The target is a multiubiquitin domain-containing protein from Burkholderiales, and the binder is a nanobody.

Target sequence: MSTQQPSQGAAEHRPPPHPHPVQYEIFVNGKPRKYHHEQISYEDVVRLAFPEGPFDILYTVAFANLHGHDGTLAPGQSTAVHNGMEFRVRKTNRS

Starting nanobody: QVQLVETGGGLVQAGGSLRLSCAASGRAFRFLIIAWFRQAPGTEREFVALIYSGGSTDYADSVKGRFVISRDNDKNMAYLQMNSLKSEDTAIYYCGASKYVGDVYLSAPENYHYWGQGTQVTVSS

This is the structural model for those sequences.
């Protein structure tokens, strides 16, 4: 469902301005994403899945690794990023 | 929308310290990536530091070890602690916020959606 692509020409056709970009491939609600940081938070994943929000409700965020630890993220929590991580993000009716 | 206001700029002697603050309006602050950029006369806006919503940070090489970015999501504030200031740190400092996350290169100013008016930092030698 996420339609927000960070493809305003910033990532794909210019050298990164940062000297040491990390690069992972992750999946958010089945959609592949390039990701350039070693950590990802609940807020980051929610924004990837639902870039327009709403941001005043609670989401469930679950993640799975191919060979590692599965888990969930609550608001303010983060986890290390690994290639192939799959995130599932669902709205709740709670705020 | 998000409005950003920087404070804390001023004149300081080389070797001194300043703390910049960025106050944000809006309910979505904790979801935004926050960064500081700076611009000296006749130059392009230069990346200084960024902080992800979860608190991870990244810095330009020129400020590593001297500057510390932080955020307080409960107060809708971000901060830049600048230590061991040098004359080349003289610039207008801008707080920027991005609706993107780590799926773009966040040291690029074109990936920021909201900007403050800037606060002048002048480092005298």
């Amino acid at each position: 469902m996420s339609t927000q692509q960070p493809s305003q020409g910033a990532a794909e056709h210019r050298p990164p301005p940062h000297p040491h970009p990390v690069q992972y491939e992750i999946f958010v609600n089945g959609k592949p994403r390039k990701y350039h940081h070693e950590q990802i938070s609940y807020e980051d994943v929610v924004r990837l899945a639902f870039p327009e929000g709403p941001f005043d409700i609670l989401y469930t965020v679950a993640f799975a690794n191919l060979h590692g630890h599965d888990g969930t993220l609550a608001p303010g929590q983060s986890t290390a990023v690994h290639n192939g991580m799959e995130f599932r993000v669902r709205k709740t009716n709670r705020s | 929308q998000v409005q950003l206001v920087e404070t804390g700029g001023g004149l300081v002697q080389a070797g001194g310290s300043l703390r910049l603050s960025c106050a944000a309006s809006g309910r979505a602050f904790r979801f935004l990536i926050i960064a500081w950029f700076r611009q000296a006369p006749g130059t392009e806006r230069e990346f200084v530091a960024l902080i992800y919503s979860g608190g991870s940070t990244d810095y330009a090489d020129s400020v590593k070890g001297r500057f510390v970015i932080s955020r307080d999501n409960d107060k809708n504030m971000a901060y830049l602690q600048m230590n061991s200031l040098k004359s080349e740190d003289t610039a207008i400092y801008y707080c920027g916020a991005s609706k993107y996350v780590g799926d773009v290169y966040l040291s690029a100013p074109e990936n920021y959606h909201y900007w403050g008016q800037g606060t002048q930092v002048t480092v005298s030698s």

The target's site centres on a helix carrying acidic E43 and D44, basic R47, and hydrophobic V46 and L48. Nearby loops supply F55 and the histidines H18, H36 and H37. The nanobody meets this surface with its three binding loops, CDR1, CDR2 and CDR3.

Numbering runs sequentially along each chain and follows no antibody scheme. Each design modifies the parent, meaning the best design so far. All structures and binding effects here are predicted by computer, not measured in a laboratory.

Problem: How would you rate D103I as a change to binding?

Solution: Harmful, by prediction, so the parent stays. In CDR3, D103 rests against the target's L48. Isoleucine might seem a natural partner for leucine, but this design has no reliable pose to explain the loss.

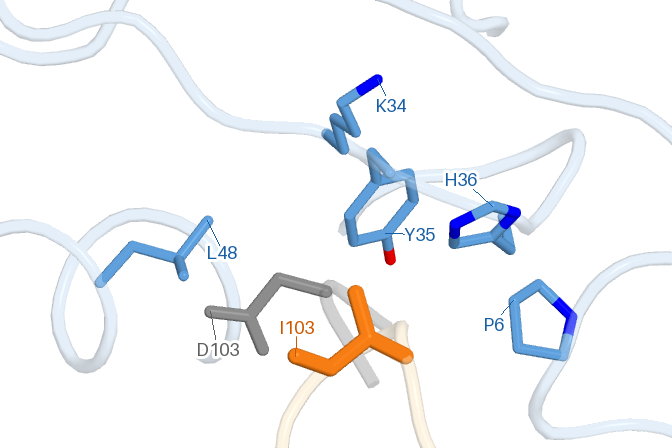
D103I, with the old side chain gray, the new one orange, and target residues including H36 and L48 blue. Here and below, any dashes link polar atoms that lie close in one sampled model; the discussion ignores those that don't recur across predictions.

Problem: Do F31S, D58L and Y100N together raise binding?

Solution: They don't; predicted binding falls sharply. In the parent, F31 of CDR1 lies against the target's Y42, E43, V46 and F55, and D58 of CDR2 hydrogen-bonds to target H18. Y100 of CDR3 has no steady partner. The new design cannot be placed with confidence. Losing the F31 ring is a plausible cause, but the substitutions are not tested separately.

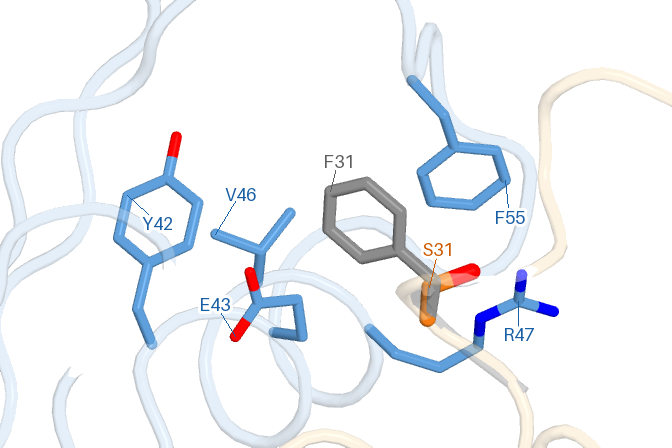
F31S, laid onto the parent's pose, beside target Y42, E43, V46 and F55.

Problem: Would you keep or drop a design with S53M, V101A and S107D?

Solution: Keep it; predicted binding improves, and it becomes the parent. In CDR2, S53 touches target E43 and hydrogen-bonds to D44. Methionine gives up that bond but stretches along the target's E43, D44 and R47, whose side-chain carbons offer a packing surface.

In CDR3, the smaller A101 keeps target D44 and L48 but releases R47, while D107 touches target H18 as serine does. Binder Y105 gains contact with target H20, and binder D58 loses its hydrogen bond to H18. Methionine may fill room that alanine frees, though no single substitution can take the credit.

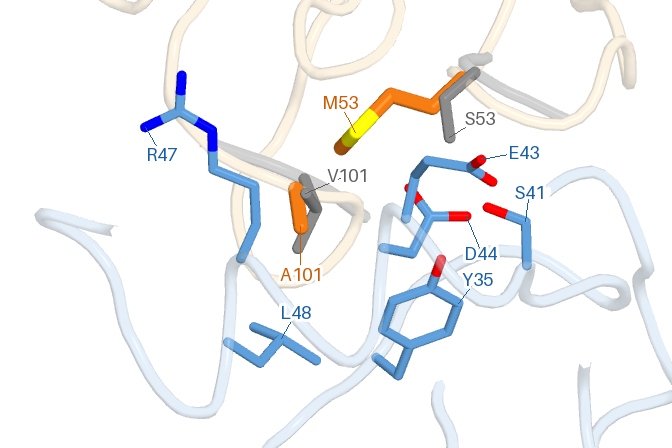
S53M and V101A beside target E43, D44, R47 and L48.

Problem: Is binding better after F31R, D103S and D107M, or not?

Solution: Not. It is predicted to be much worse, with no dependable pose. The parent's F31 packs against target E43, V46 and F55 and makes a backbone hydrogen bond to R47. Its D103 now forms a salt bridge with target R33 besides touching L48, and its D107 meets target H18. Removing a ring and two negative charges at once leaves the blame uncertain.

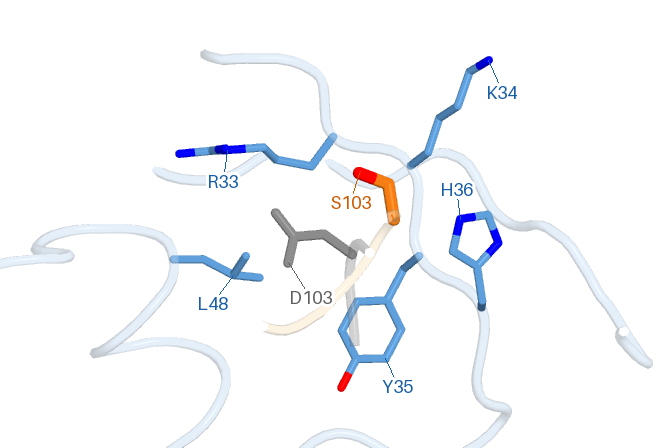
D103S, overlaid on the parent's pose, near target R33 and L48.

Problem: What is your rating of G102T?

Solution: Very harmful, the prediction says. G102 in CDR3 hydrogen-bonds to target H36, backbone to backbone, and the threonine design finds no convincing pose. Such a close approach probably relies on glycine's small size and flexibility.

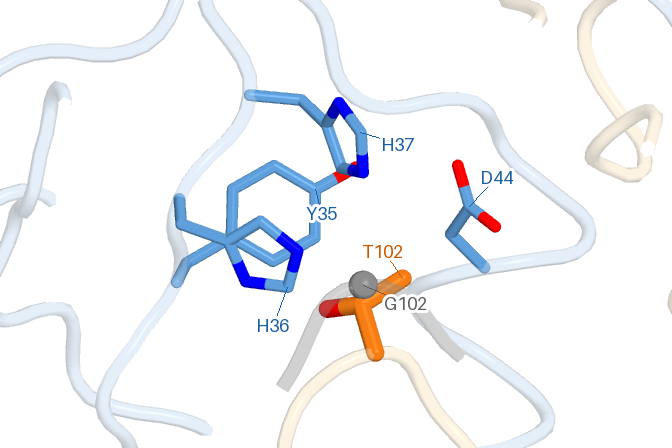
G102T beside target Y35, H36, H37 and D44.

Problem: Does F31Q raise binding?

Solution: It doesn't; computed binding drops steeply, and the pose becomes uncertain. Polar glutamine replaces the ring that lies against target E43, V46 and F55. As a lone substitution, it shows that position 31 matters, probably because this patch suits a broad hydrophobic face.

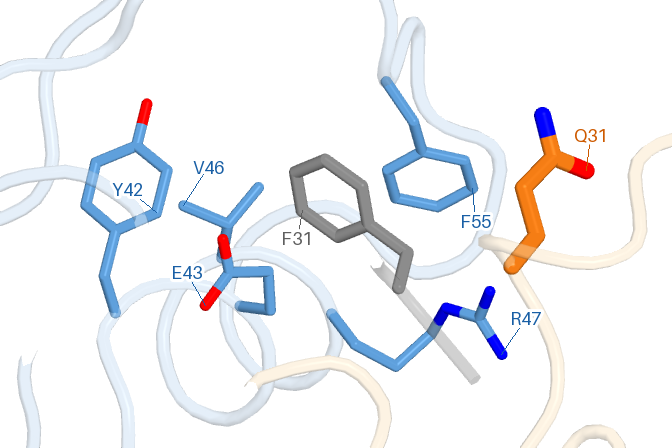
F31Q among target E43, V46, R47 and F55.

Problem: Should a design with M53N, A101Y and G102H be kept or dropped?

Solution: Drop it; predicted binding suffers badly, and no trustworthy pose emerges. Asparagine shortens the binder's reach along target E43, D44 and R47. Tyrosine adds bulk where alanine fits against target D44 and L48, and histidine replaces the glycine bonded to target H36. Crowding is plausible, but the effects cannot be separated.

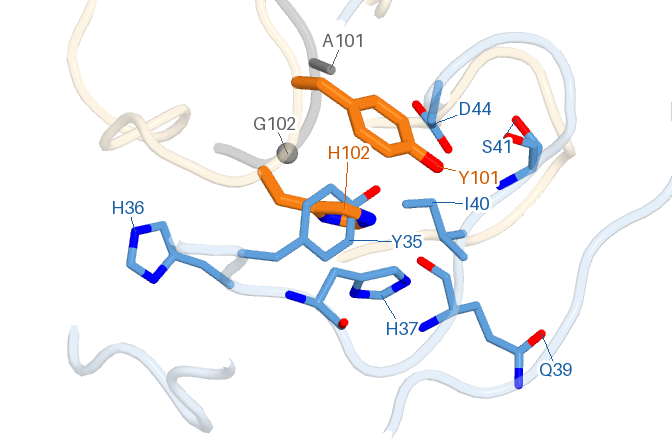
A101Y and G102H, placed on the parent's pose, near target Y35, H36, H37 and D44.

Problem: Is binding better after A108E?

Solution: Better, yes, as modelled, and this becomes the parent. Neither side chain at this CDR3 position contacts the target steadily. Elsewhere, binder R27 gains a salt bridge with target D56, so the benefit may be indirect.

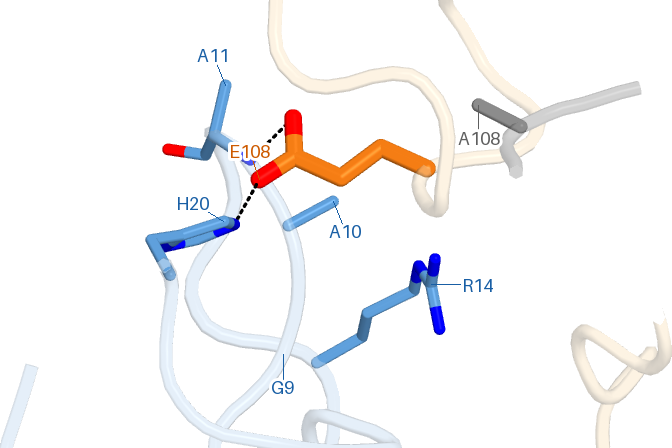
A108E with target A10, A11, R14 and H20.

Problem: How does S56N rate as a modification?

Solution: Strongly harmful to predicted binding. S56 in CDR2 sits against target H37, and with asparagine the binder has no reliable placement. Both residues are polar, so the extra size may be the trouble.

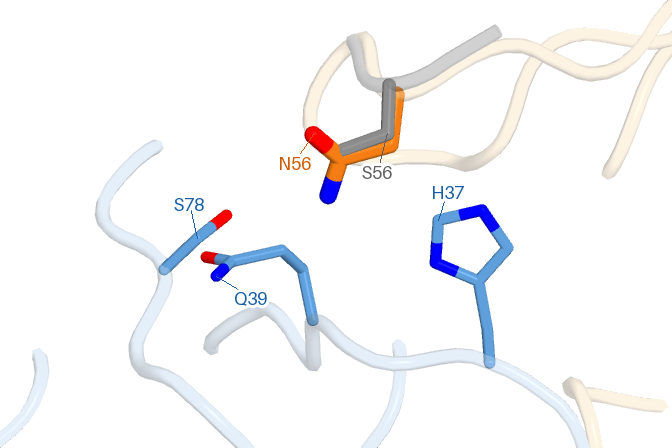
S56N beside target H37, Q39 and S78.

Problem: Would you say R30I raises binding?

Solution: It doesn't; expected binding is far lower. R30 in CDR1 forms a salt bridge with target E43, which uncharged isoleucine only grazes. The binder shifts, and its R27 loses the bridge to target D56. Charge pairing seems to help position this loop.

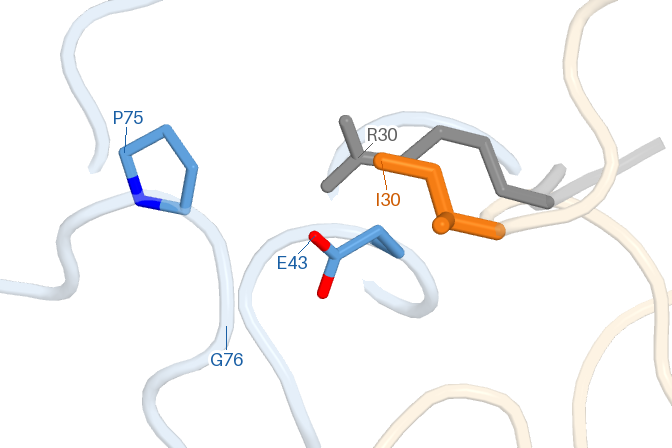
R30I near target E43, P75 and G76.

Problem: Would you keep the E108R design or drop it?

Solution: Drop it; modelled binding suffers. Position 108 still has no steady partner, while binder S56 loses its contact with target H37. Glutamate outranks both alanine and arginine, suggesting a preference for negative charge that direct contacts do not explain.

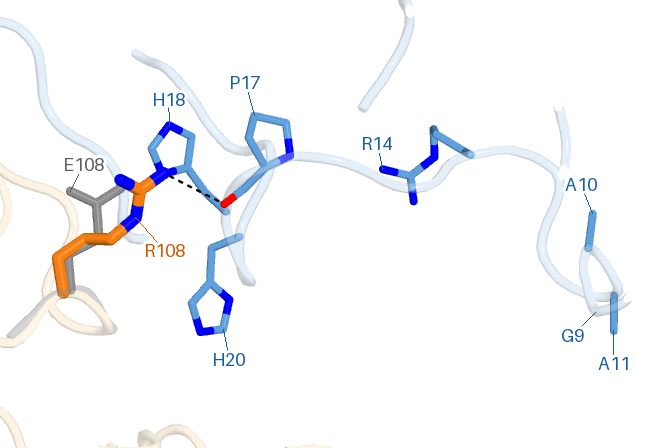
E108R with target R14, P17, H18 and H20.

Problem: After K99R, is binding better or not?

Solution: Not. It is computed to be far worse. At this CDR3 position, both lysine and arginine lie against target R47 and make a backbone hydrogen bond to it. The contacts leave the loss unexplained.

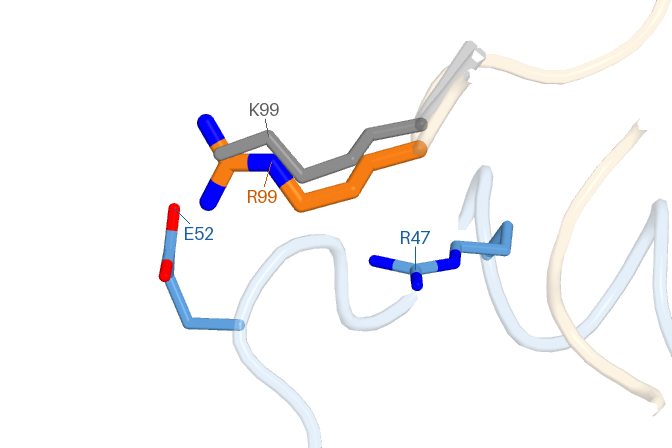
K99R beside target R47 and E52.

Problem: How would you rate L32S?

Solution: Very harmful, by prediction. Leucine and serine alike only brush target R47. Binder R30 and F31 gain packing with target E43 and Y42 respectively, but binder A28 loses target F55. Leucine may therefore serve mainly to shape CDR1.

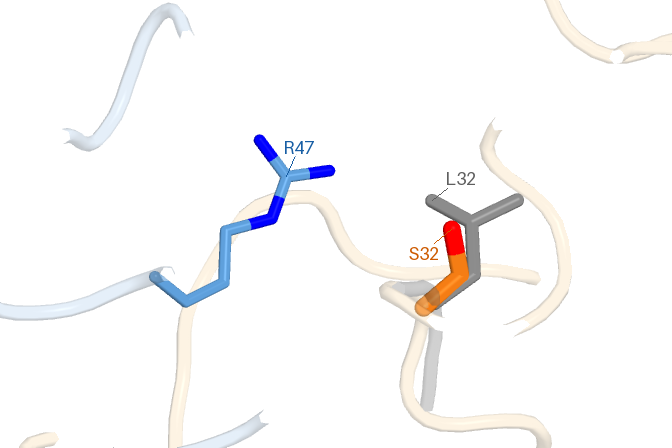
L32S near target R47.

Problem: Does R30Y increase binding?

Solution: It doesn't; predicted binding falls a long way, with no settled pose. Tyrosine is large and can hydrogen-bond, but it cannot reproduce the salt bridge to target E43. Together with R30I, this suggests that the positive charge matters.

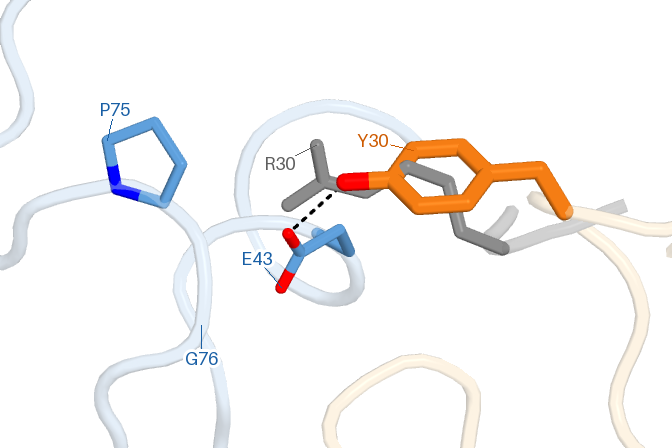
R30Y near target E43, P75 and G76.

Problem: Would you keep or drop the combination of F31I, G54S and D107N?

Solution: Drop it; expected binding suffers greatly, and the pose is unresolved. Isoleucine is hydrophobic but offers target V46 and F55 no flat ring. Serine adds a side chain where G54 of CDR2 skims target S41 and S78. Asparagine removes the charge of binder D107, which in this parent hydrogen-bonds to target H20. Any of these could contribute.

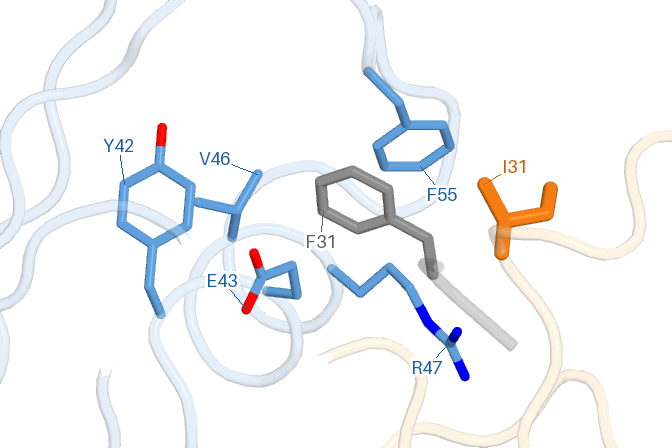
F31I among target Y42, E43, V46 and F55.

Problem: Is binding better after I33T, or not?

Solution: Better, yes, by a large predicted margin, making this the parent. I33 in CDR1 scarcely reaches target D44, and threonine has no steady contact, but binder G102 gains a backbone hydrogen bond to target Y35. The smaller, more polar residue may let CDR3 settle more favorably.

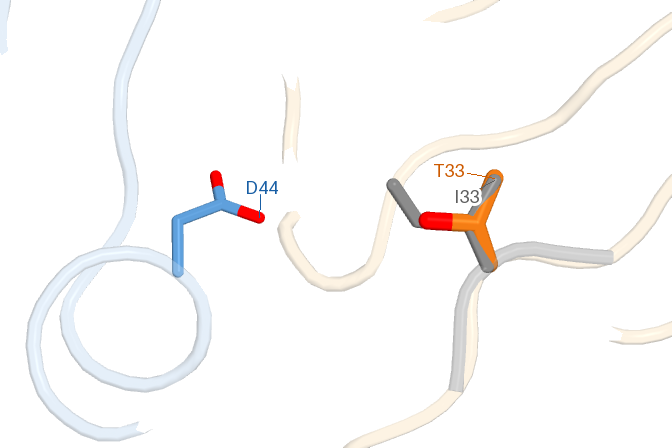
I33T near target D44.

The best design carries I33T, S53M, V101A, S107D and A108E. It is predicted to bind far better than the starting nanobody, with a confidently modelled interface.

Final nanobody: QVQLVETGGGLVQAGGSLRLSCAASGRAFRFLTIAWFRQAPGTEREFVALIYMGGSTDYADSVKGRFVISRDNDKNMAYLQMNSLKSEDTAIYYCGASKYAGDVYLDEPENYHYWGQGTQVTVSS

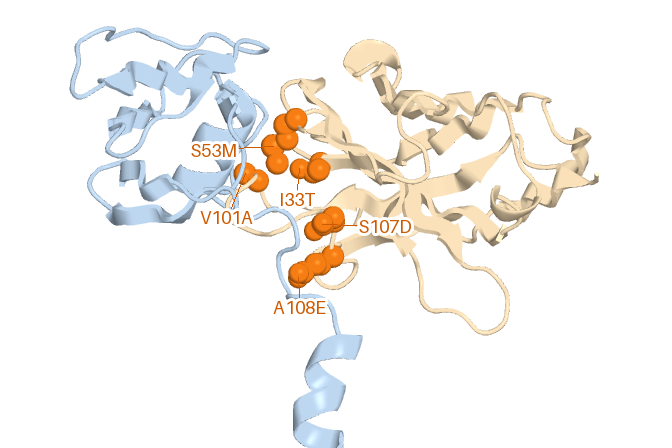
The final complex, with the target pale blue, the binder pale orange, and side chains that differ from the start as orange spheres.

For this target, the predictions favor a CDR1 with positive R30 facing target E43, aromatic F31 against target V46 and F55, and leucine retained at 32. In CDR2, they favor small S56 beside target H37. Long M53 and compact A101 cover the target helix and D107 reaches target H20, though these three are supported only as a set. CDR3 does best keeping K99 against target R47, G102 bonded to target Y35 and H36, and acidic D103 paired with target R33. Away from steady contact, the binder gains from threonine at 33 and glutamate at 108.

The predictions argue against removing the binder's ring at 31 or its charges at 30 and 103, adding bulk at 56 or 102, and placing arginine at 99 or 108.